A minibinder for a Streptomyces carrier domain-containing protein

The target was a carrier domain-containing protein from Streptomyces.

Target sequence: MTKDEAVAAVRDYLQNVVLGSAEEEIAPDAPLLEWGILTSLTTVQLIGHIQTEYGIAIPHDRVVGSNFATIDNIANLLAELSGTPAQV

Starting binder sequence: SLEKEFEKYVEEEAEIIRPELRKLIRKNIVKDEELIDKYVKALMDIFAQQPPVIFREFLREKRKKGGLNQ

Computed backbone of the complex, before any changes:
Amino acid sequence: MTKDEAVAAVRDYLQNVVLGSAEEEIAPDAPLLEWGILTSLTTVQLIGHIQTEYGIAIPHDRVVGSNFATIDNIANLLAELSGTPAQV
Amino acid sequence: SLEKEFEKYVEEEAEIIRPELRKLIRKNIVKDEELIDKYVKALMDIFAQQPPVIFREFLREKRKKGGLNQ
């Protein structure tokens, strides 16, 4: 899963499932935790969705605020976890 | 005091949310009870970083219980 694919996947999930088909696009740097888009429950739902749809397991020790603060942060994590990084 | 009411609200909401968190984690992420507990702790730690969101929800619920709105 590329970084760009991860950004799109997370954005689409949050807009369609958490916000409920909102026309507004969530910016990649929008503060998801501060705005309440991600809560404890919606974060579990996101993690489960990613595991089911993309086969990427997010370990509990990566479930921290800095990794889930923005779509960009989540996408970076997913790109890292989805396979051997292409770049260092 | 309002502070005491808020602290009680936070504890009550945490107790309501915890069983649902465990259920969702078990359904969607892992079945191992020790791992479920680790996910719960990690998520509750993130939630504790958002006092202003929790406080807004507390005020909203308090007005609903009052039942009197102009």

All structures and changes in binding described here were predicted, and none was measured.

The first candidate introduced Ile29Glu/Leu43Val/Ile46Tyr into the starting binder, the initial reference. Ile29, on the first helix, had touched target Ile47 and made a backbone hydrogen bond to target Gln51. On the second helix, Leu43 had rested on target Ser40, Thr43, Val44 and Val63, and Ile46 on target Leu33 and Val63 through Gly65. Predicted binding was weaker. The binder shifted, Glu29 lost steady contact, and Val43 kept only target Ser40 and Val44, although Tyr46 hydrogen-bonded to target Thr43. Lost hydrophobic packing probably outweighed that bond.

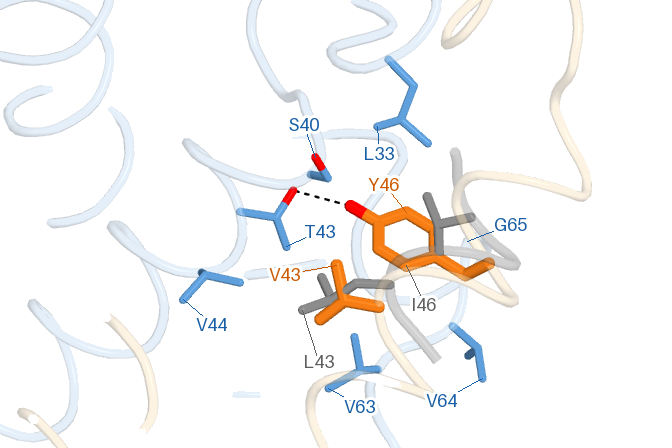
Ile46Tyr and Leu43Val near target Leu33, Thr43, Val44 and Val63, with old side chains gray, new ones orange and target residues blue. Dashes in these pictures mark polar contacts in a single prediction; the text goes by what most predictions agree on, which may be fewer bonds.

Glu20Lys/Leu24Val/Lys38Leu came next. Glu20 had lain against target Leu41, Leu24 against target Leu41 and Val44, and Lys38 against target His60. Binding was predicted to be stronger, and this became the reference. Lys20 and Leu38 kept the same partners, Val24 met target Val44 and Gln45, and binder Arg56 gained a hydrogen bond to the backbone of target Glu34. The fit may have improved, but no single mutation could be credited.

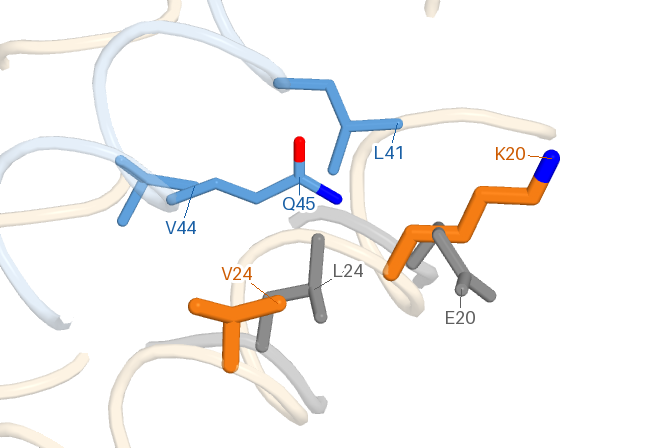
Leu24Val and Glu20Lys beside target Leu41, Val44 and Gln45.

Ile29Asn/Val53His replaced the isoleucine, now touching target Ile47, Gly48 and Gln51, and a valine against target Glu34. Predicted binding was much weaker. Neither new residue held a steady contact, and the binder moved, taking its Leu21 off target Ser40 and Leu41. Polar asparagine may have been a poor partner for target Ile47.

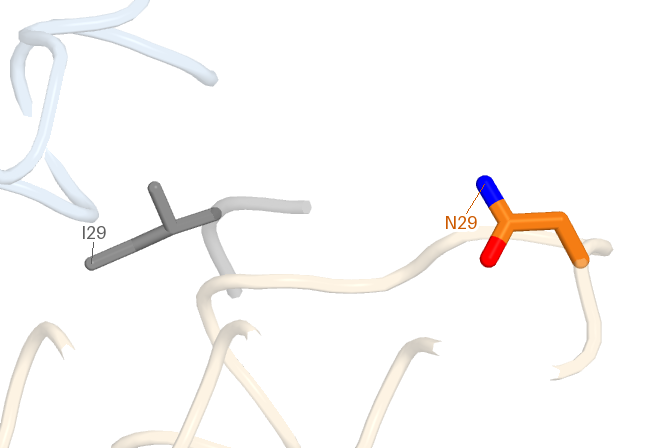
Ile29Asn, with the old binder overlaid on the new pose and no target residue close enough to draw.

Ile29Met/Val53Ala altered the same residues, facing target Ile47 and Glu34 respectively. Again the prediction was for much weaker binding. Both positions disengaged and the binder shifted. Since methionine is nonpolar, position 29 might need a compact, branched shape as well as hydrophobicity, though the alanine could have contributed.

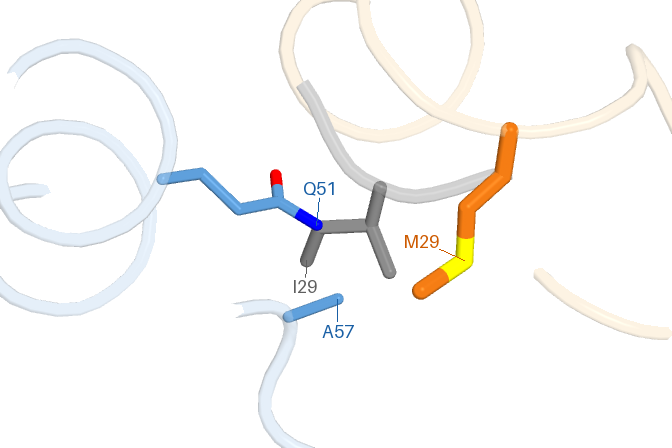
Ile29Met near target Gln51 and Ala57, with the old binder overlaid on the new pose.

In Ile29Asn/Leu38Ser/Gln50Phe, the outgoing residues had leaned on target Ile47, His60 and Leu33, respectively. Modelled binding weakened sharply. Ser38 stayed on target His60 and Phe50 covered target Leu33 and Glu34, but Asn29 came away as the binder moved. The recurring shift pointed to position 29 as an anchor for the first helix.

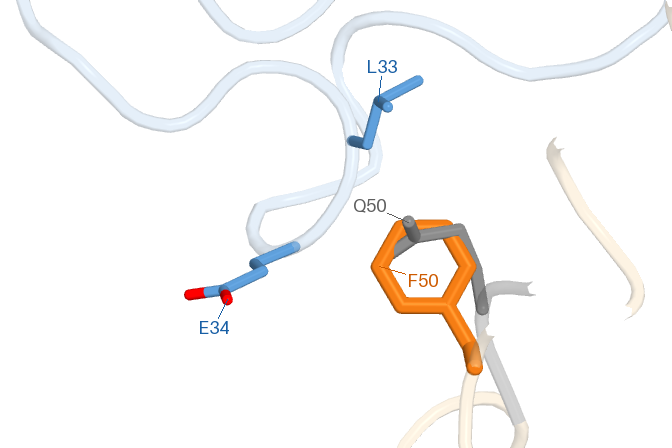
Gln50Phe beside target Leu33 and Glu34.

Phe47Gln changed a second-helix residue that had only grazed target Ser40. Predicted binding was essentially unchanged, and the reference stood. Gln47 packed against that serine and hydrogen-bonded to it, while binder Arg56 lost its bond to target Glu34. The new bond may merely have offset that loss and the cost of displacing water.

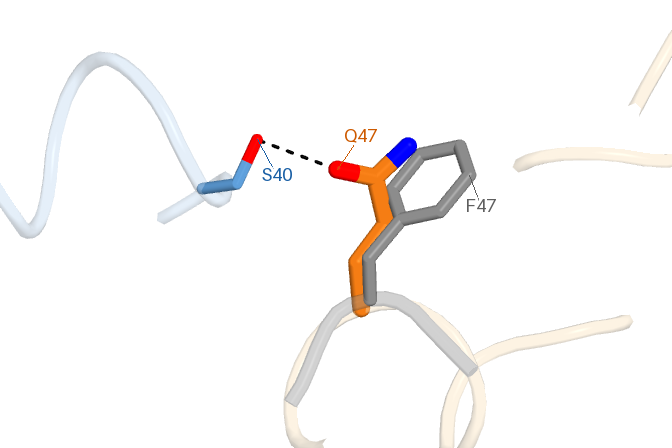
Phe47Gln beside target Ser40.

The next candidate carried Asn28His/Leu43Trp. Asn28 had touched target Gly48, and Leu43 had sat among target Thr43, Val44 and Val63. Far weaker binding was predicted. The binder could not be placed reliably, so its contacts were unknown. Tryptophan was plausibly too large for the space that leucine filled.

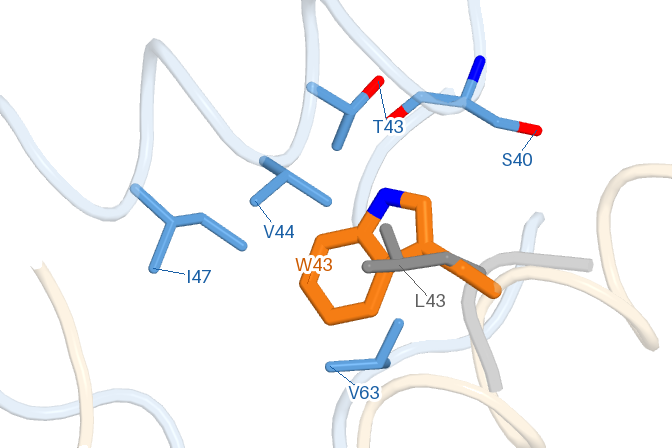
Leu43Trp among target Ser40, Thr43, Val44, Ile47 and Val63.

Gln50Met exchanged a second-helix glutamine that lay against target Leu33. Computed binding stayed about level, and the mutation was not kept. Met50 reached both target Leu33 and Glu34, but binder Val53 and Arg56 let go of that glutamate, and binder Leu21 left target Val44. Gains and losses appeared to cancel.

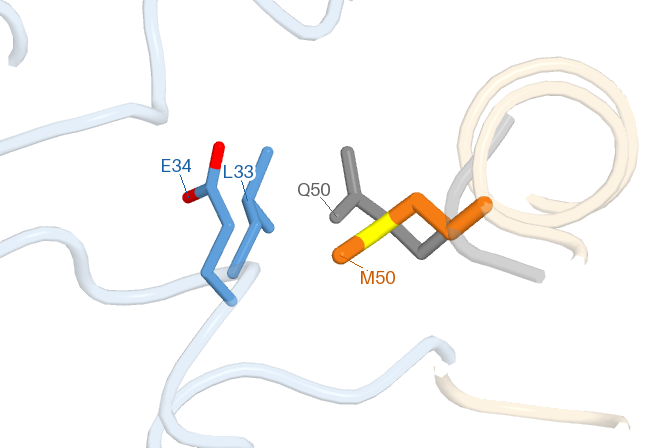
Gln50Met beside target Leu33 and Glu34.

Ile29Ser/Leu43Trp/Arg56His replaced the isoleucine on target Ile47, the leucine among target Thr43, Val44 and Val63, and the arginine bonded to target Glu34. Predicted binding was much weaker, with no dependable arrangement of the complex. Disturbing both hydrophobic positions was a likely cause, although the effects could not be separated.

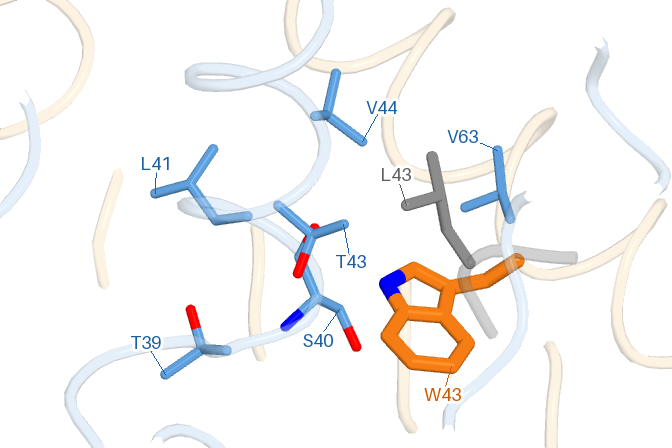
Leu43Trp near target Ser40, Thr43, Val44 and Val63.

Leu38Phe/Leu43Arg/Val53Ile ran along the second helix, where Leu38 had met target His60, Leu43 the patch around target Val44, and Val53 target Glu34. Binding came out far weaker in the prediction, and the binder's placement was uncertain. Burying a charged arginine among largely nonpolar groups is costly, which made it the most plausible culprit.

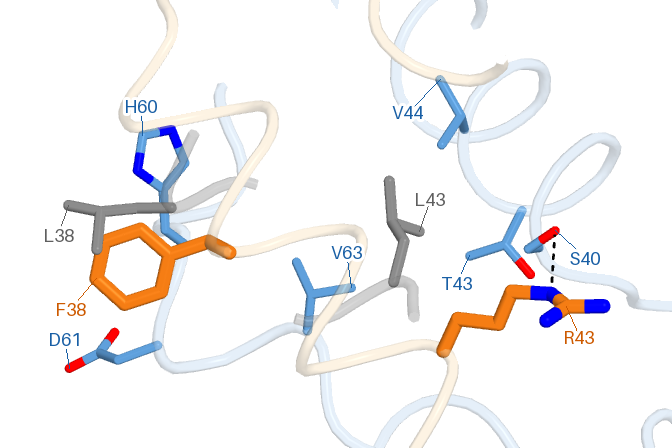
Leu43Arg and Leu38Phe near target Thr43, Val44, His60 and Val63.

Gln49Met altered a second-helix glutamine that had just brushed target Gly65. Predicted binding was stronger, and this candidate became the reference. Met49 settled against target Leu33 and Gly65, although binder Val53 and Arg56 lost their hold on target Glu34. A flexible nonpolar chain may have suited this edge of the site better than a polar amide.

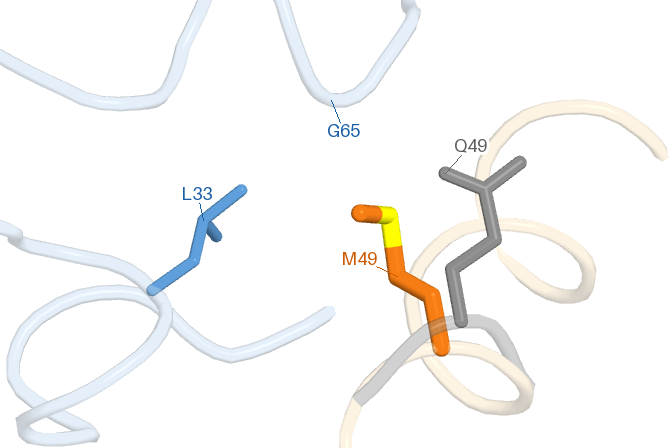
Gln49Met beside target Leu33 and Gly65.

Asn28Leu/Ile29Val/Met49Gln followed. Asn28 had skimmed target Gly48, Gln51 and Thr52, Ile29 had rested on target Ile47 and Gly48, and Met49 on target Leu33 and Gly65. The result was weaker predicted binding. Leu28 met target Gly48, Val29 kept target Ile47 and the bond to target Gln51, and Gln49 made only marginal contact. Undoing the previous gain could have accounted for the decline.

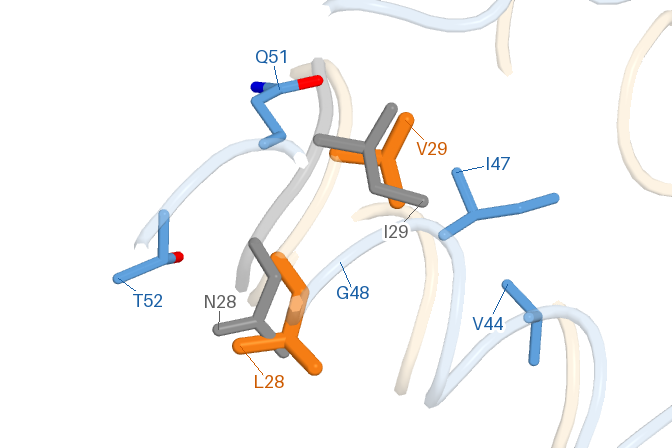
Ile29Val and Asn28Leu near target Ile47, Gly48, Gln51 and Thr52.

Lys20Leu/Leu21Ala changed neighbors on the first helix. Lys20 had been in light contact with target Leu41, while Leu21 had covered target Ser40, Leu41 and Val44. Modelled binding was far weaker. Leu20 packed against target Leu41, but Ala21 scarcely reached the surface. The extra leucine apparently could not replace the more deeply engaged one.

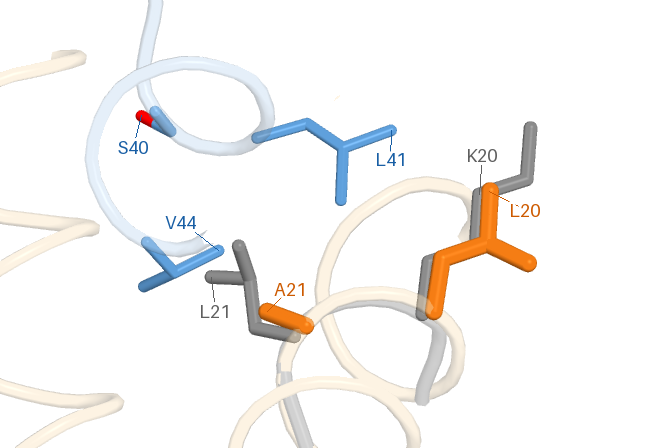
Leu21Ala and Lys20Leu beside target Ser40, Leu41 and Val44.

Ile29Val/Pro51Arg replaced the isoleucine on target Ile47 and Gly48, along with a second-helix proline that had no lasting contact. Predicted binding strengthened, and both mutations entered the reference. Val29 retained target Ile47 and the backbone hydrogen bond to target Gln51, while binder Arg51 found no regular partner. The contacts did not explain the gain, although removing proline might have favored the helix.

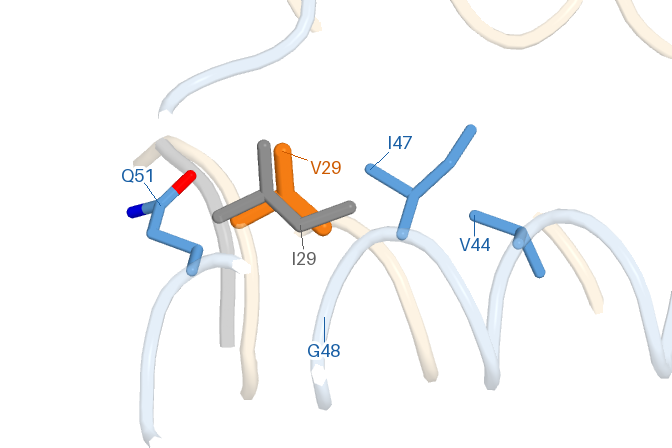
Ile29Val near target Val44, Ile47, Gly48 and Gln51.

In Ile17Val/Ile25Thr/Leu38Lys, Ile17 had made no consistent contact, Ile25 had touched target Val44, and Leu38 had touched target His60. Much weaker binding was predicted, and no trustworthy pose emerged. Polar threonine may have spoiled the packing on target Val44, but either companion mutation could have shared the blame.

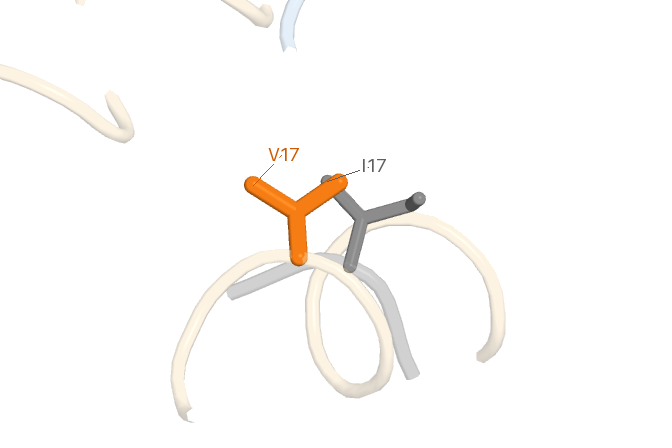
Ile17Val, with the variant overlaid on the earlier pose and no target residue close enough to draw.

Met49Thr shortened the side chain lying on target Leu33 and Gly65. Predicted binding hardly moved, and the reference kept methionine. Thr49 had no persistent contact, so packing alone did not explain methionine's earlier advantage. Part of that benefit may have come from removing glutamine.

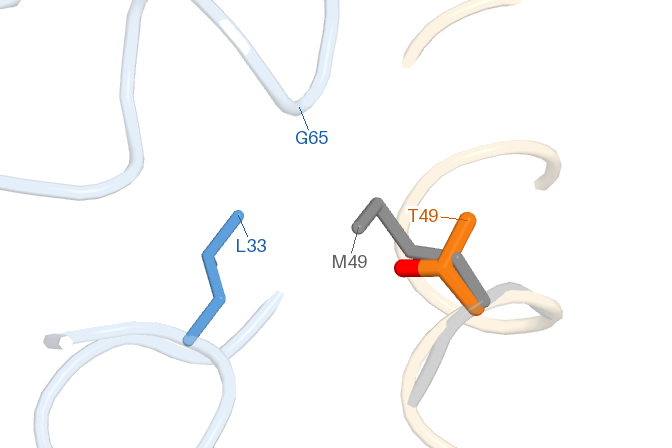
Met49Thr near target Leu33 and Gly65.

Val24Ile/Val29Thr changed two first-helix valines, one against target Val44 and Gln45, the other against target Ile47. Computed binding became much weaker. Thr29 disengaged, Ile24 met target Gly48 and took over the backbone bond to target Gln51, and binder Leu21 and Ile25 lost packing. The helix seemed to have slipped along the target. Threonine resembles valine in shape, so its polarity was a possible cause, as was the added bulk at position 24.

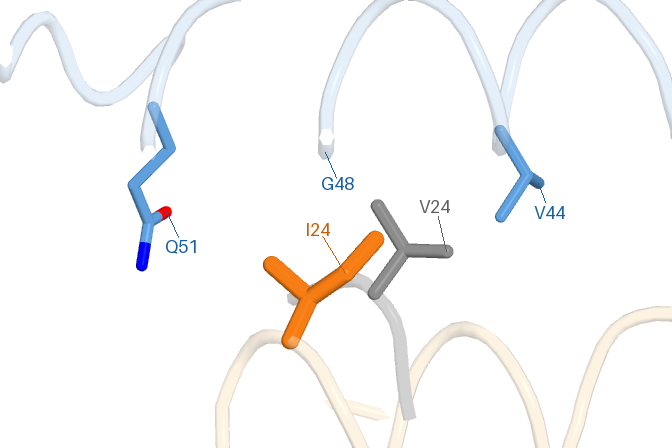
Val24Ile near target Val44, Gly48 and Gln51, with the old binder overlaid on the new pose.

Tyr39Arg replaced a second-helix tyrosine that had hydrogen-bonded to the backbone of target Ile58 and lain across target Pro59, His60 and Val63. Binding was predicted to be weaker. Arg39 kept that bond and added one to target His60, but lost target Pro59 and Val63, and binder Val29 also came away. The ring's packing evidently mattered more than an additional hydrogen bond.

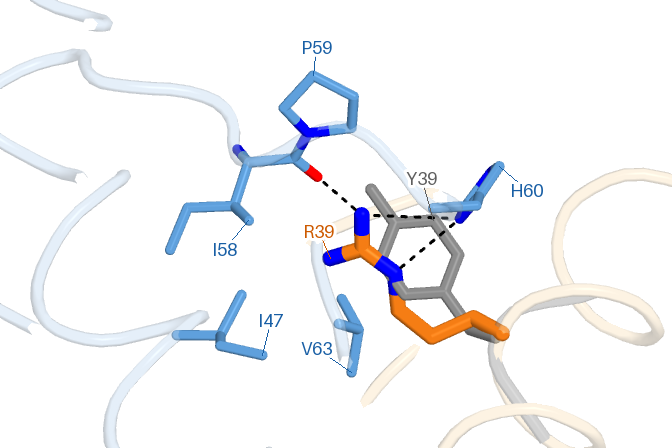
Tyr39Arg near target Ile58, Pro59, His60 and Val63.

Lys20Trp put an aromatic ring in place of the lysine resting on target Leu41. Predicted binding was weaker. Trp20 touched the same leucine, so the contacts offered no explanation beyond showing that the added bulk found no new partner.

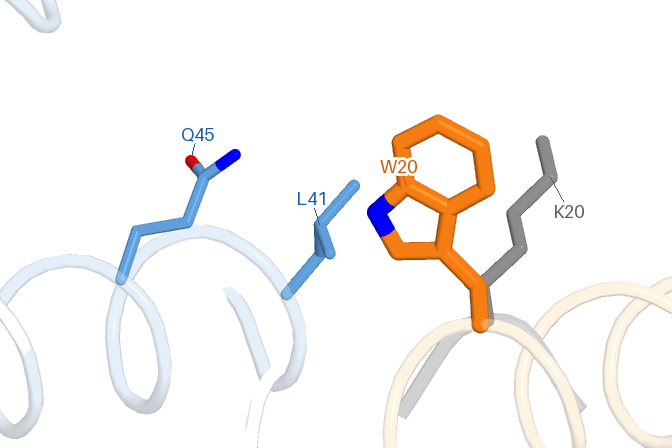
Lys20Trp beside target Leu41 and Gln45.

The best design was the reference established by Ile29Val/Pro51Arg. It differed from the start by Glu20Lys/Leu24Val/Ile29Val/Lys38Leu/Gln49Met/Pro51Arg, its predicted binding was far stronger, and its interface was modelled with confidence.

Final binder sequence: SLEKEFEKYVEEEAEIIRPKLRKVIRKNVVKDEELIDLYVKALMDIFAMQRPVIFREFLREKRKKGGLNQ

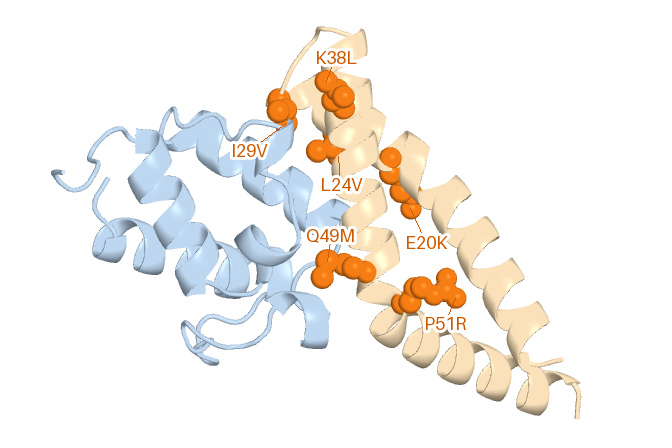
The whole final complex, with the target pale blue, the binder pale orange and side chains that differ from the start as orange spheres.

The predictions favored a binder that covered the target's helical patch of Leu41, Val44 and Ile47, and its neighboring Val63, with moderately sized nonpolar side chains. On the binder's first helix, this meant leucine at 21, valine at 24, isoleucine at 25, and valine or isoleucine at 29, with a backbone hydrogen bond to target Gln51. On the second, it meant leucine at 43, tyrosine at 39 against target Ile58 through His60, leucine at 38 and isoleucine at 46. Several of these preferences rested on combined mutations.

The rim was more tolerant: binder position 49 accepted methionine or threonine, 47 phenylalanine or glutamine, and 50 glutamine or methionine. The predictions argued against polar residues or methionine at 29, a smaller, bulkier or charged residue at 43, alanine at 21, arginine at 39 and tryptophan at 20. They also disfavored gaining a hydrogen bond at the expense of central hydrophobic packing.